User: I have a 65-residue minibinder for a DUF6265 domain-containing protein from Novosphingobium.

Target: MTKATFLALAGAILAPQAAHAGPAATLADLAWLQGTWEGEGVEGAPAVEAYSPPAGGQMVGHFRQLDKDGSVMFYELITIVEEGDSLAYRLKHFNADLTGWEDKDKIVSFPLTGRTATRFDFSGLAYERTAKDRMTATVVVNEGGKQETLVFRFRRKGR

Starting design: MTLEEEEEELDKDFEKKMKKFMKELNEIDDDDPEAQAELALFARYLVFKYYKELREIREEHKKKQ

Folding the sequences together gives this model.
């Protein structure tokens, strides 16, 4: 498939609306996300998300995906940052040996587009606290002109 | 087709899709952050589909035993 099924060419029509960033939020509002969250993959290939406490205007974390043989398939290095009066989620992808997928200056950023007290939507990636020790990560992708939603369920890793 | 052969075909297809994704990730326009974000989530989607299909293959072979 040489045509990018994810791309909506709306940039020119949506001329910069710079003054209206996403919903108001601070890292304190999202501090519940800190710690280690364990999700079960298929056939013993679990995924982990982990985030540091907020400091320096950022939470730093990672997503780790294991391969079916138990080795690391890839990492994402993540920062959630305060940006204006709102938040942004940024990530880059790395192999197990920390060689990167993106060119060094290329950064993927997801502005906060919606929130409640327990749910934070970052432009197709959402985190929702469903209990003290439970959360979901929701990923929305466009595949073949159709929107697909994937829900990943995580449990806080105990101490 | 044996379980091993089906898994090898699945692995090859997944590697091909992931390599294509890695190329597209660097070719997308930096001035379109919404498109960048949508593409960047595709790695998690590809892995989900891969493990879903792997489970289906293994369950089908388990039923034949």
């Amino acid at each position: 498939m040489t045509k990018a099924t994810f791309l909506a060419l709306a940039g020119a029509i949506l001329a910069p609306q710079a003054a209206h960033a996403g919903p108001a939020a601070t890292l304190a509002d999202l501090a519940w996300l800190q710690g280690t969250w364990e999700g079960e993959g298929v056939e013993g290939a679990p995924a982990v998300e982990a985030y540091s406490p907020p400091a320096g205007g950022q939470m730093v974390g990672h997503f780790r995906q294991l391969d079916k043989d138990g080795s690391v398939m890839f990492y994402e290095l993540i920062t959630i940052v305060e940006e204006g009066d709102s938040l942004a989620y940024r990530l880059k992808h790395f192999n197990a040996d920390l060689t990167g997928w993106e060119d060094k200056d290329k950064i993927v950023s997801f502005p906060l587009t919606g929130r409640t007290a327990t749910r934070f939507d970052f432009s197709g990636l959402a985190y929702e606290r469903t209990a003290k020790d439970r959360m979901t990560a929701t990923v929305v992708v466009n595949e073949g002109g159709k929107q697909e939603t994937l829900v990943f369920r995580f449990r806080r890793k105990g101490r | 087709m044996t379980l091993e052969e089906e898994e090898e075909e699945l692995d090859k297809d997944f590697e091909k899709k992931m390599k294509k994704f890695m190329k597209e990730l660097n070719e997308i326009d930096d001035d379109d952050p919404e498109a960048q974000a949508e593409l960047a989530l595709f790695a998690r989607y590809l892995v989900f589909k891969y493990y879903k299909e792997l489970r289906e293959i293994r369950e089908e072979h388990k039923k034949k035993q």

How does it sit?

Model: Binder helix 1 runs past target K68, M73 and W101, a loop reaches K106, and helix 2 lies across the target's strands. All structures and binding outcomes here are computed, not measured. Each candidate is compared with the baseline, the best design so far.

User: What does E38N/Y51F/R55K do? Binder E38 grazes target N142, Y51 hydrogen-bonds to the L66 and K68 backbone, and R55 touches V42.

Model: Computed binding is about level, so the baseline stays. N38 bonds to the target's N142 backbone, while F51 trades hydrogen bonds for packing on D67 and M73. Gains and losses may cancel.

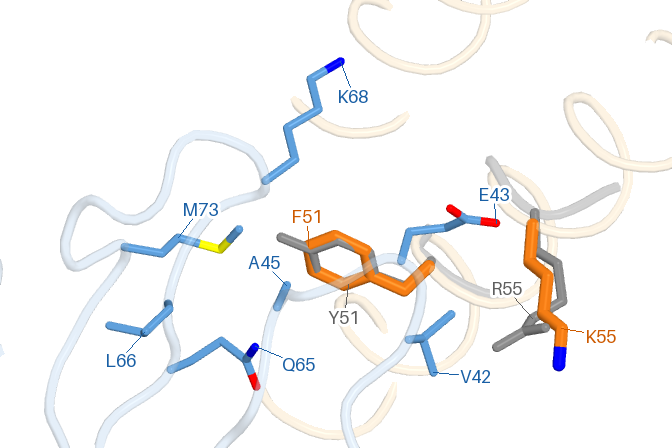
Y51F and R55K near target V42, K68 and M73, with old side chains gray, new ones orange and target residues blue. Only one of the repeated predictions is pictured each time, with dashes for its possible hydrogen bonds; the text counts only contacts that most of the models share.

User: And L25E/Y45R/V47M? L25 rests on target W101 and E102, Y45 on V141, E143, E148 and L150, and V47 on Q65 and F74.

Model: This candidate is predicted to bind far worse. E25 puts like charge beside target E102, and R45 loses the tyrosine's hydrogen bond to E148. Either could be costly.

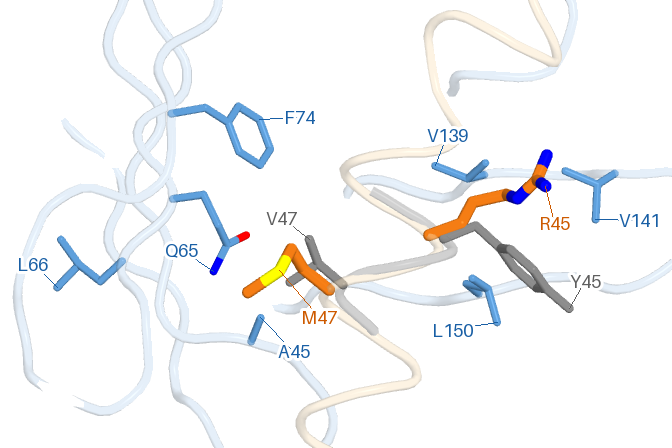
Y45R and V47M with target Q65, F74, V141 and L150.

User: What about D32N/L39P/L41A? Only L41 has steady contacts, with target F110, G124, L125 and V139.

Model: Computed binding falls sharply. Of those contacts, A41 keeps only F110, probably leaving a hydrophobic pocket underfilled. Proline may also distort helix 2.

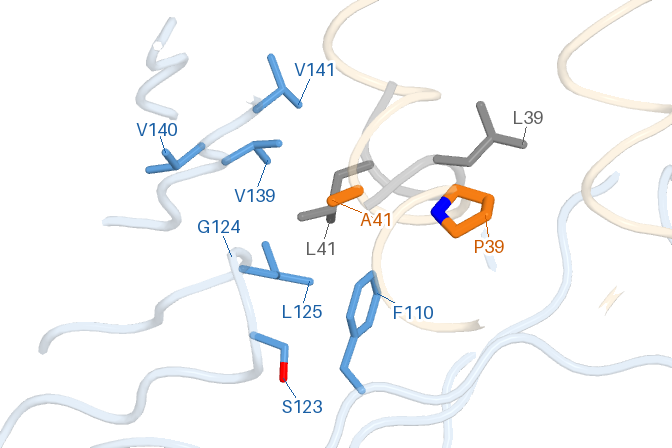
L41A and L39P with target F110, L125 and V139.

User: How does E7Y/V47L/L54I fare? E7 forms a salt bridge with target K68, which L54 brushes, and V47 meets Q65 and F74.

Model: It is predicted to bind much worse, with no reliable placement on the target. Losing the bridge or crowding position 47 might contribute, but there are no dependable contacts to check.

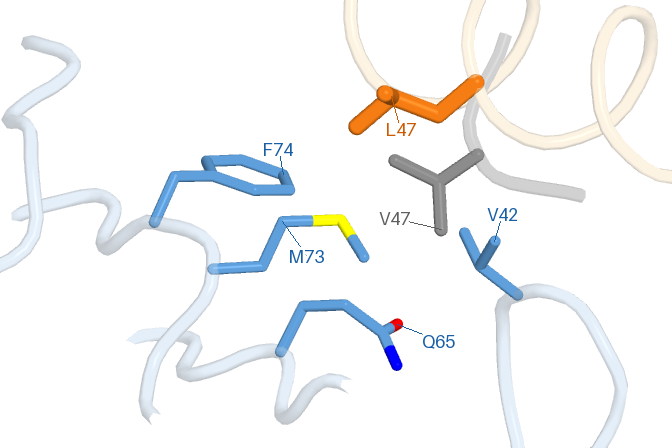
V47L with target Q65, M73 and F74.

User: Take D30L/L41E/K49P. D30 pairs with target K106, L41 fills the pocket by F110, and K49 hardly reaches E148.

Model: Computed binding drops steeply, and the arrangement is uncertain. Charge in a greasy pocket, proline within a helix and a lost salt bridge are all plausible causes.

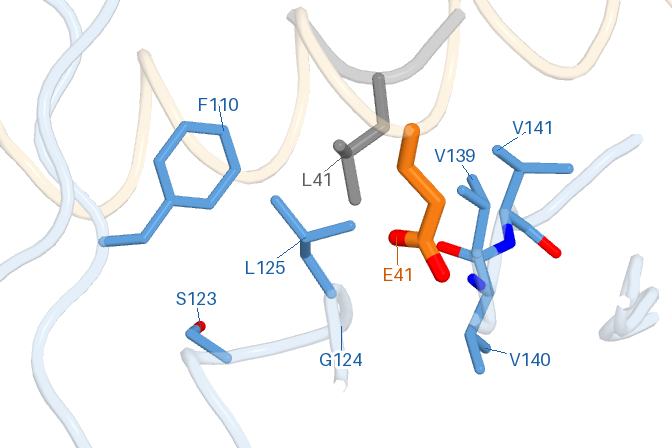
L41E, overlaid on the baseline's pose, with target F110, L125 and V139.

User: What of R44W/Y45N/K49R? R44 bridges target E49 and E76 and hydrogen-bonds to Y89. Y45 covers V141 and L150, and K49 skims E148.

Model: The candidate is predicted to bind far worse, and no trustworthy complex emerges. Tryptophan cannot balance those glutamates and asparagine offers little packing surface, which may explain it.

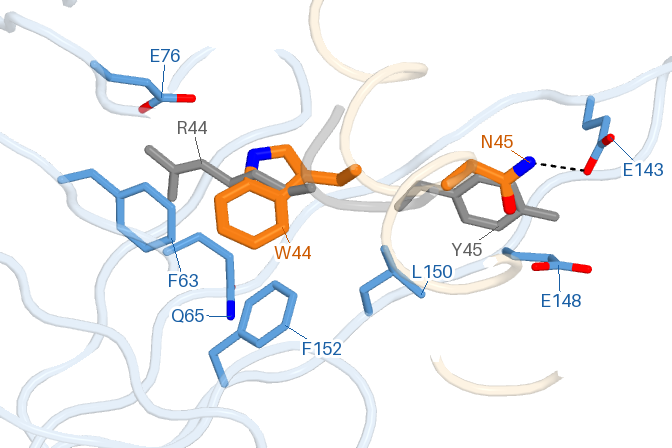
R44W and Y45N with target F63, E76, E148 and L150.

User: And A37Q/F48A/Y51F? A37 touches target F110, F48 lies against L150 and F152, and Y51 bonds to the L66 and K68 backbone.

Model: Computed binding goes up, and these edits enter the baseline. Q37 keeps F110 and adds hydrogen bonds to target S123 and the S109 backbone. A48 meets V42 and L150, and F51 again reaches M73. Since Y51F appeared in a level candidate, the new bonds or reduced bulk at 48 seem likelier explanations, though neither is isolated.

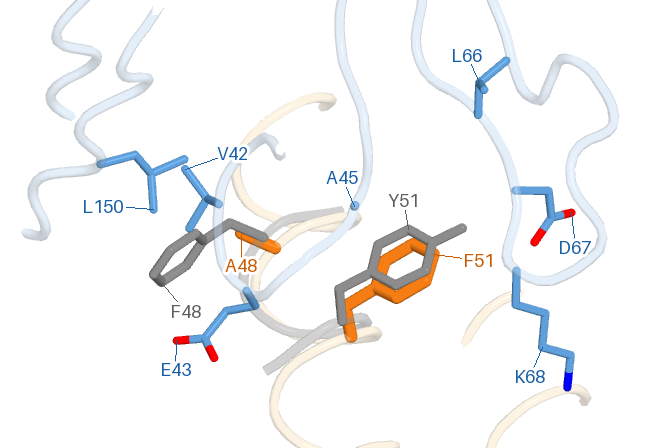
Y51F and F48A with target V42, D67, K68 and L150.

User: From there, what does E7F/R55Y/R58L do? E7 pairs with target K68, R55 now pairs with E43, and R58 grazes K68.

Model: It is predicted to bind worse. Y55 leans on target V42, while F7 and L58 find no steady partner. Giving up the salt bridges probably outweighs the added packing.

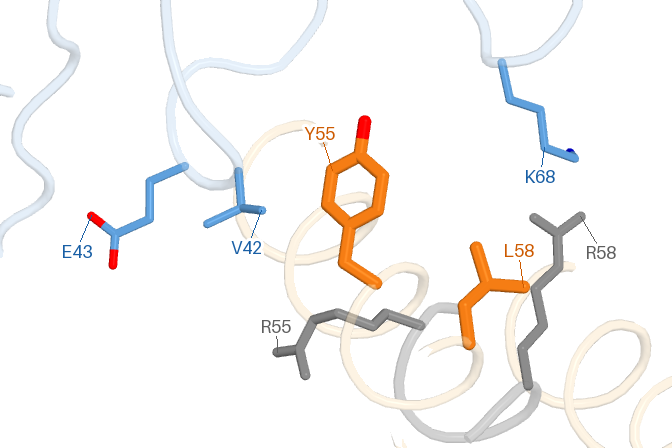
R55Y and R58L with target V42, E43 and K68.

User: How about F14L/A48I/L54W? F14 contacts target M73, A48 contacts V42 and L150, and L54 contacts K68.

Model: Computed binding goes down. L14 and W54 keep the same partners, and I48 touches target E43, L150 and F152. Contacts loosen at binder E7, Q37 and L41, so the extra bulk may shift the fit.

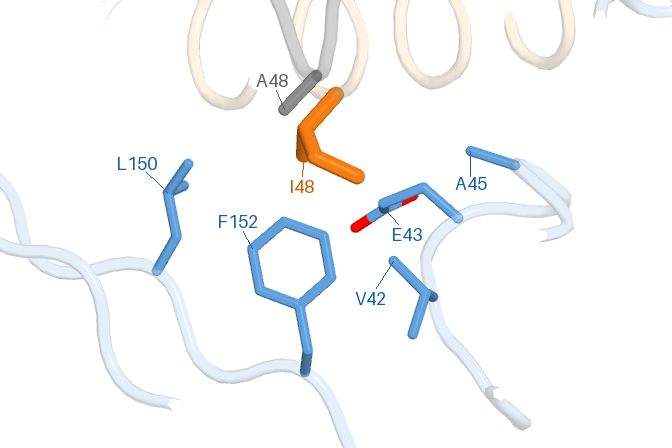
A48I with target V42, E43, L150 and F152.

User: And Q36Y/A43Y/V47L? Q36 sits on target V108, A43 on F74 and W101, and V47 on Q65, M73 and F74.

Model: This one is predicted to bind much worse, without a dependable binding position. Each edit enlarges a side chain already touching the target, so crowding is a reasonable guess.

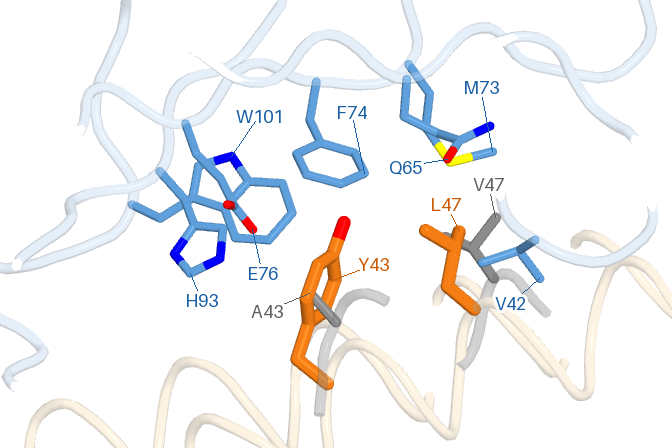
A43Y and V47L with target Q65, F74 and W101.

User: What happens with D30S/A43E/K52E? D30 bridges to target K106, A43 lies by F74 and W101, and K52 touches E43.

Model: Computed binding declines. S30 and E52 lose their partners. Binder E43 hydrogen-bonds to target H93 but sits near E76, where repulsion likely offsets that gain.

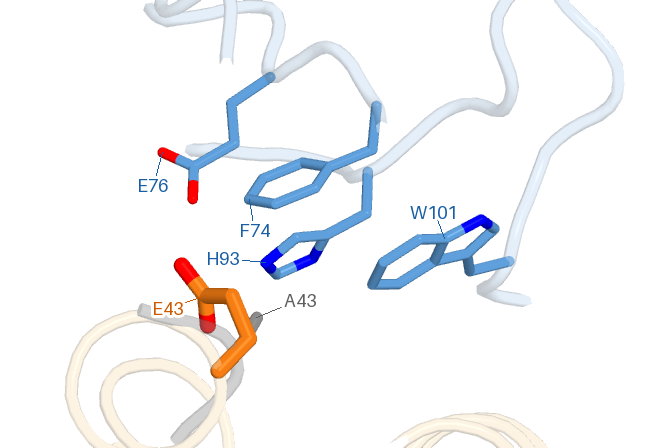
A43E with target F74, E76, H93 and W101.

User: Consider L25V/E38I/K52M. L25 meets target W101 and E102, E38 brushes N142, and K52 touches E43.

Model: It is predicted to bind far worse. V25 and I38 keep the same neighbours, and M52 moves to target V42. Some packing slips elsewhere, but the contacts do not explain so large a drop.

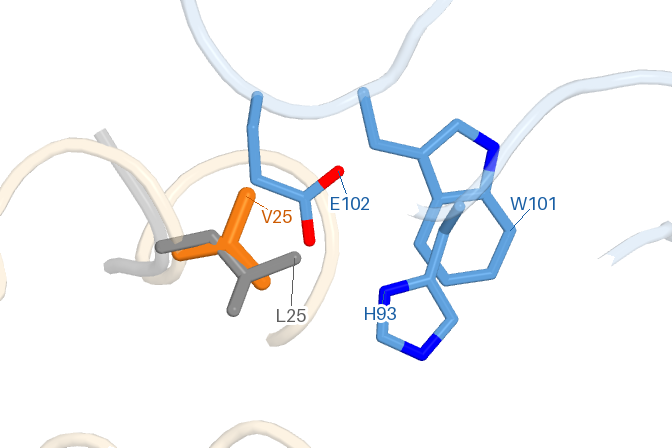
L25V with target H93, W101 and E102.

User: What about F14A/L41A/V47E? F14 rests on target M73, L41 in the F110 pocket, and V47 against Q65, M73 and F74.

Model: Computed binding plunges. A14 loses contact, A41 scarcely reaches the pocket, and E47 retains only Q65. Stripping hydrophobic packing along both helices is the likely cause.

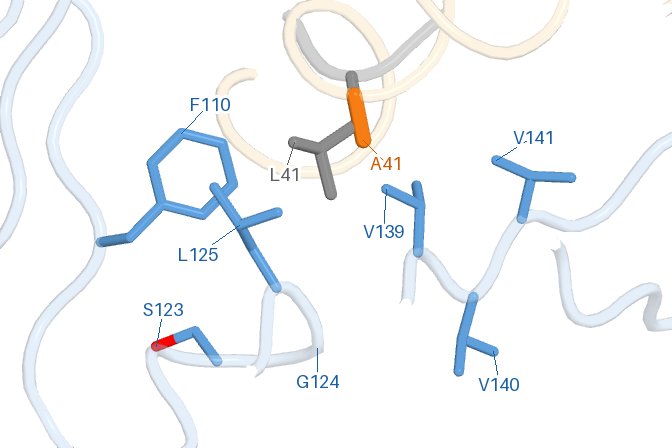
L41A with target F110, L125, V139 and V141.

User: And M18L/I28R/L54R? M18 lies on target W101, I28's backbone bonds to K106, and L54 touches K68.

Model: The candidate is predicted to bind about equally, so it is not carried forward. L18 keeps W101, and R28 keeps the bond, which needs no particular side chain. R54 puts like charge by target K68, whose salt bridges disappear at little apparent net cost.

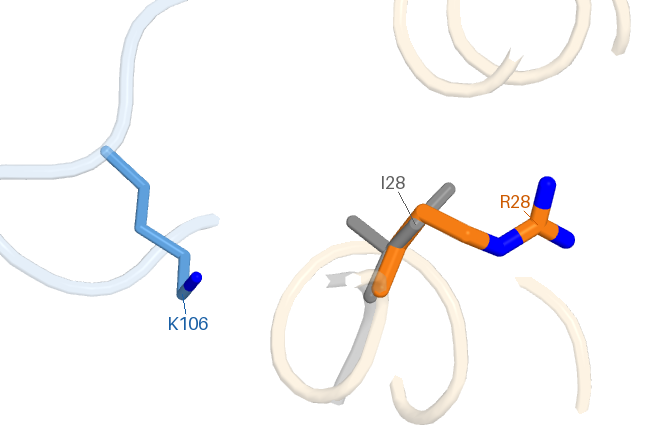
I28R with target K106.

User: How does F14L/E38N/V47A do? F14 touches target M73, E38 grazes N142, and V47 contacts Q65, M73 and F74.

Model: It is predicted to bind better and becomes the baseline. L14 keeps M73, N38 bonds to the N142 backbone, and A47 touches only Q65. Binder R44 gains hydrogen bonds to target Y89 and Y127. Alanine may let helix 2 settle, consistent with every larger replacement at 47 appearing in poorer candidates, but no edit is isolated.

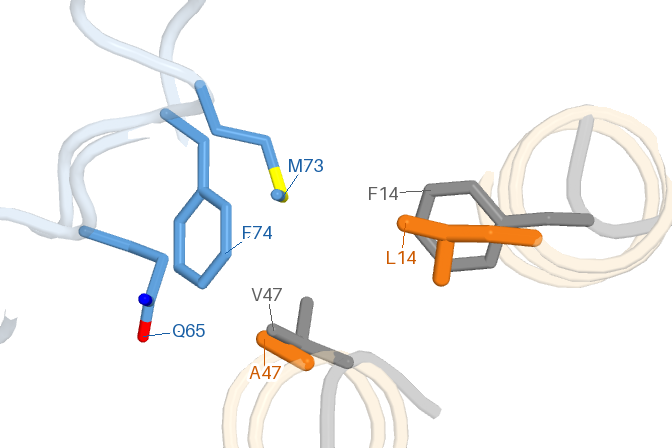
V47A and F14L with target Q65, M73 and F74.

User: Then N38Y/Y45L/A48I? N38 bonds to target N142, Y45 spans V141, E143, E148 and L150, and A48 now touches F152.

Model: Computed binding goes down a long way. Y38 swaps its bond for contact with V141, L45 loses the glutamates and its hydrogen bond to E143, and I48 adds V42 and L150. Extra packing apparently cannot replace the polar contacts.

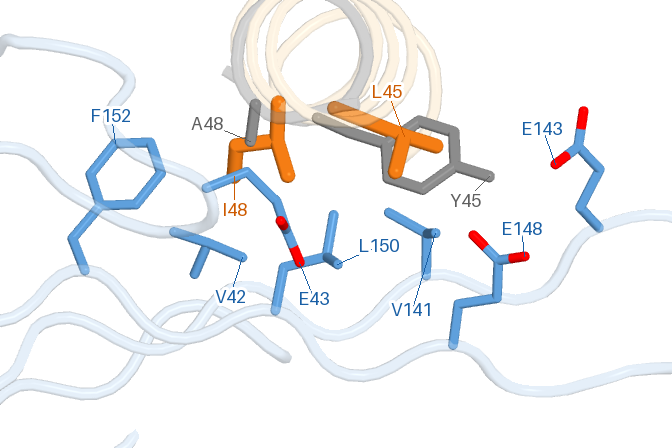
Y45L and A48I with target V141, E143, L150 and F152.

User: What does E7R/Q37Y/F42L do? E7 pairs with target K68, Q37 bonds to S109 and S123, and F42 rests on V141 and E143.

Model: It is predicted to bind worse. R7 and L42 have no steady contacts, and Y37 spreads from target V108 to P111 and S123 without the glutamine's hydrogen bonds. Any of these losses could matter.

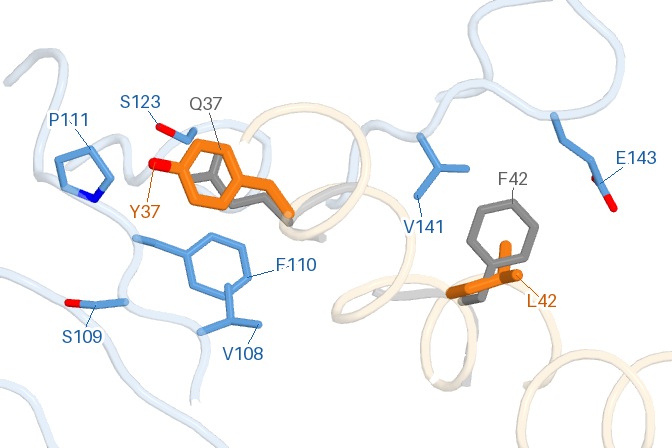
Q37Y and F42L with target S109, F110, S123 and V141.

User: Which design comes out best, and what does this target want?

Model: The current baseline, F14L/A37Q/E38N/V47A/F48A/Y51F, is predicted to bind better than the start, with a confidently modelled interface.

Final design: MTLEEEEEELDKDLEKKMKKFMKELNEIDDDDPEAQQNLALFARYLAAKYFKELREIREEHKKKQ

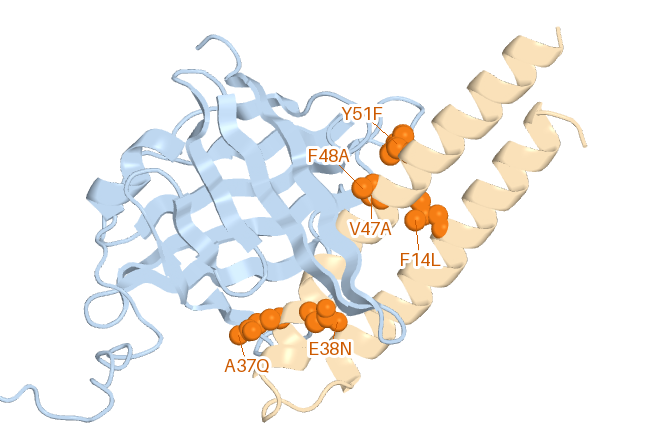
The whole final complex, with the target pale blue, the binder pale orange and changed side chains as orange spheres.

Because edits came in groups, each preference is an inference. The predictions favor a helix 2 anchored by leucine at 41 in the target's F110, L125 and V139 pocket, arginine at 44 against E49 and E76, and tyrosine at 45, combining packing with a hydrogen bond. They favor amides at 37 and 38 to reach the target's backbone, alanines at 43, 47 and 48, and aromatic rings at 42 and 51.

Elsewhere, they favor hydrophobic binder residues against target M73 and W101, and an acid at 30 facing K106. Acids facing K68 seem useful but less essential. They disfavor prolines in helix 2, shrinking or charging position 41, bulk at 43, 47 and 48, and acids beside target E76 or E102.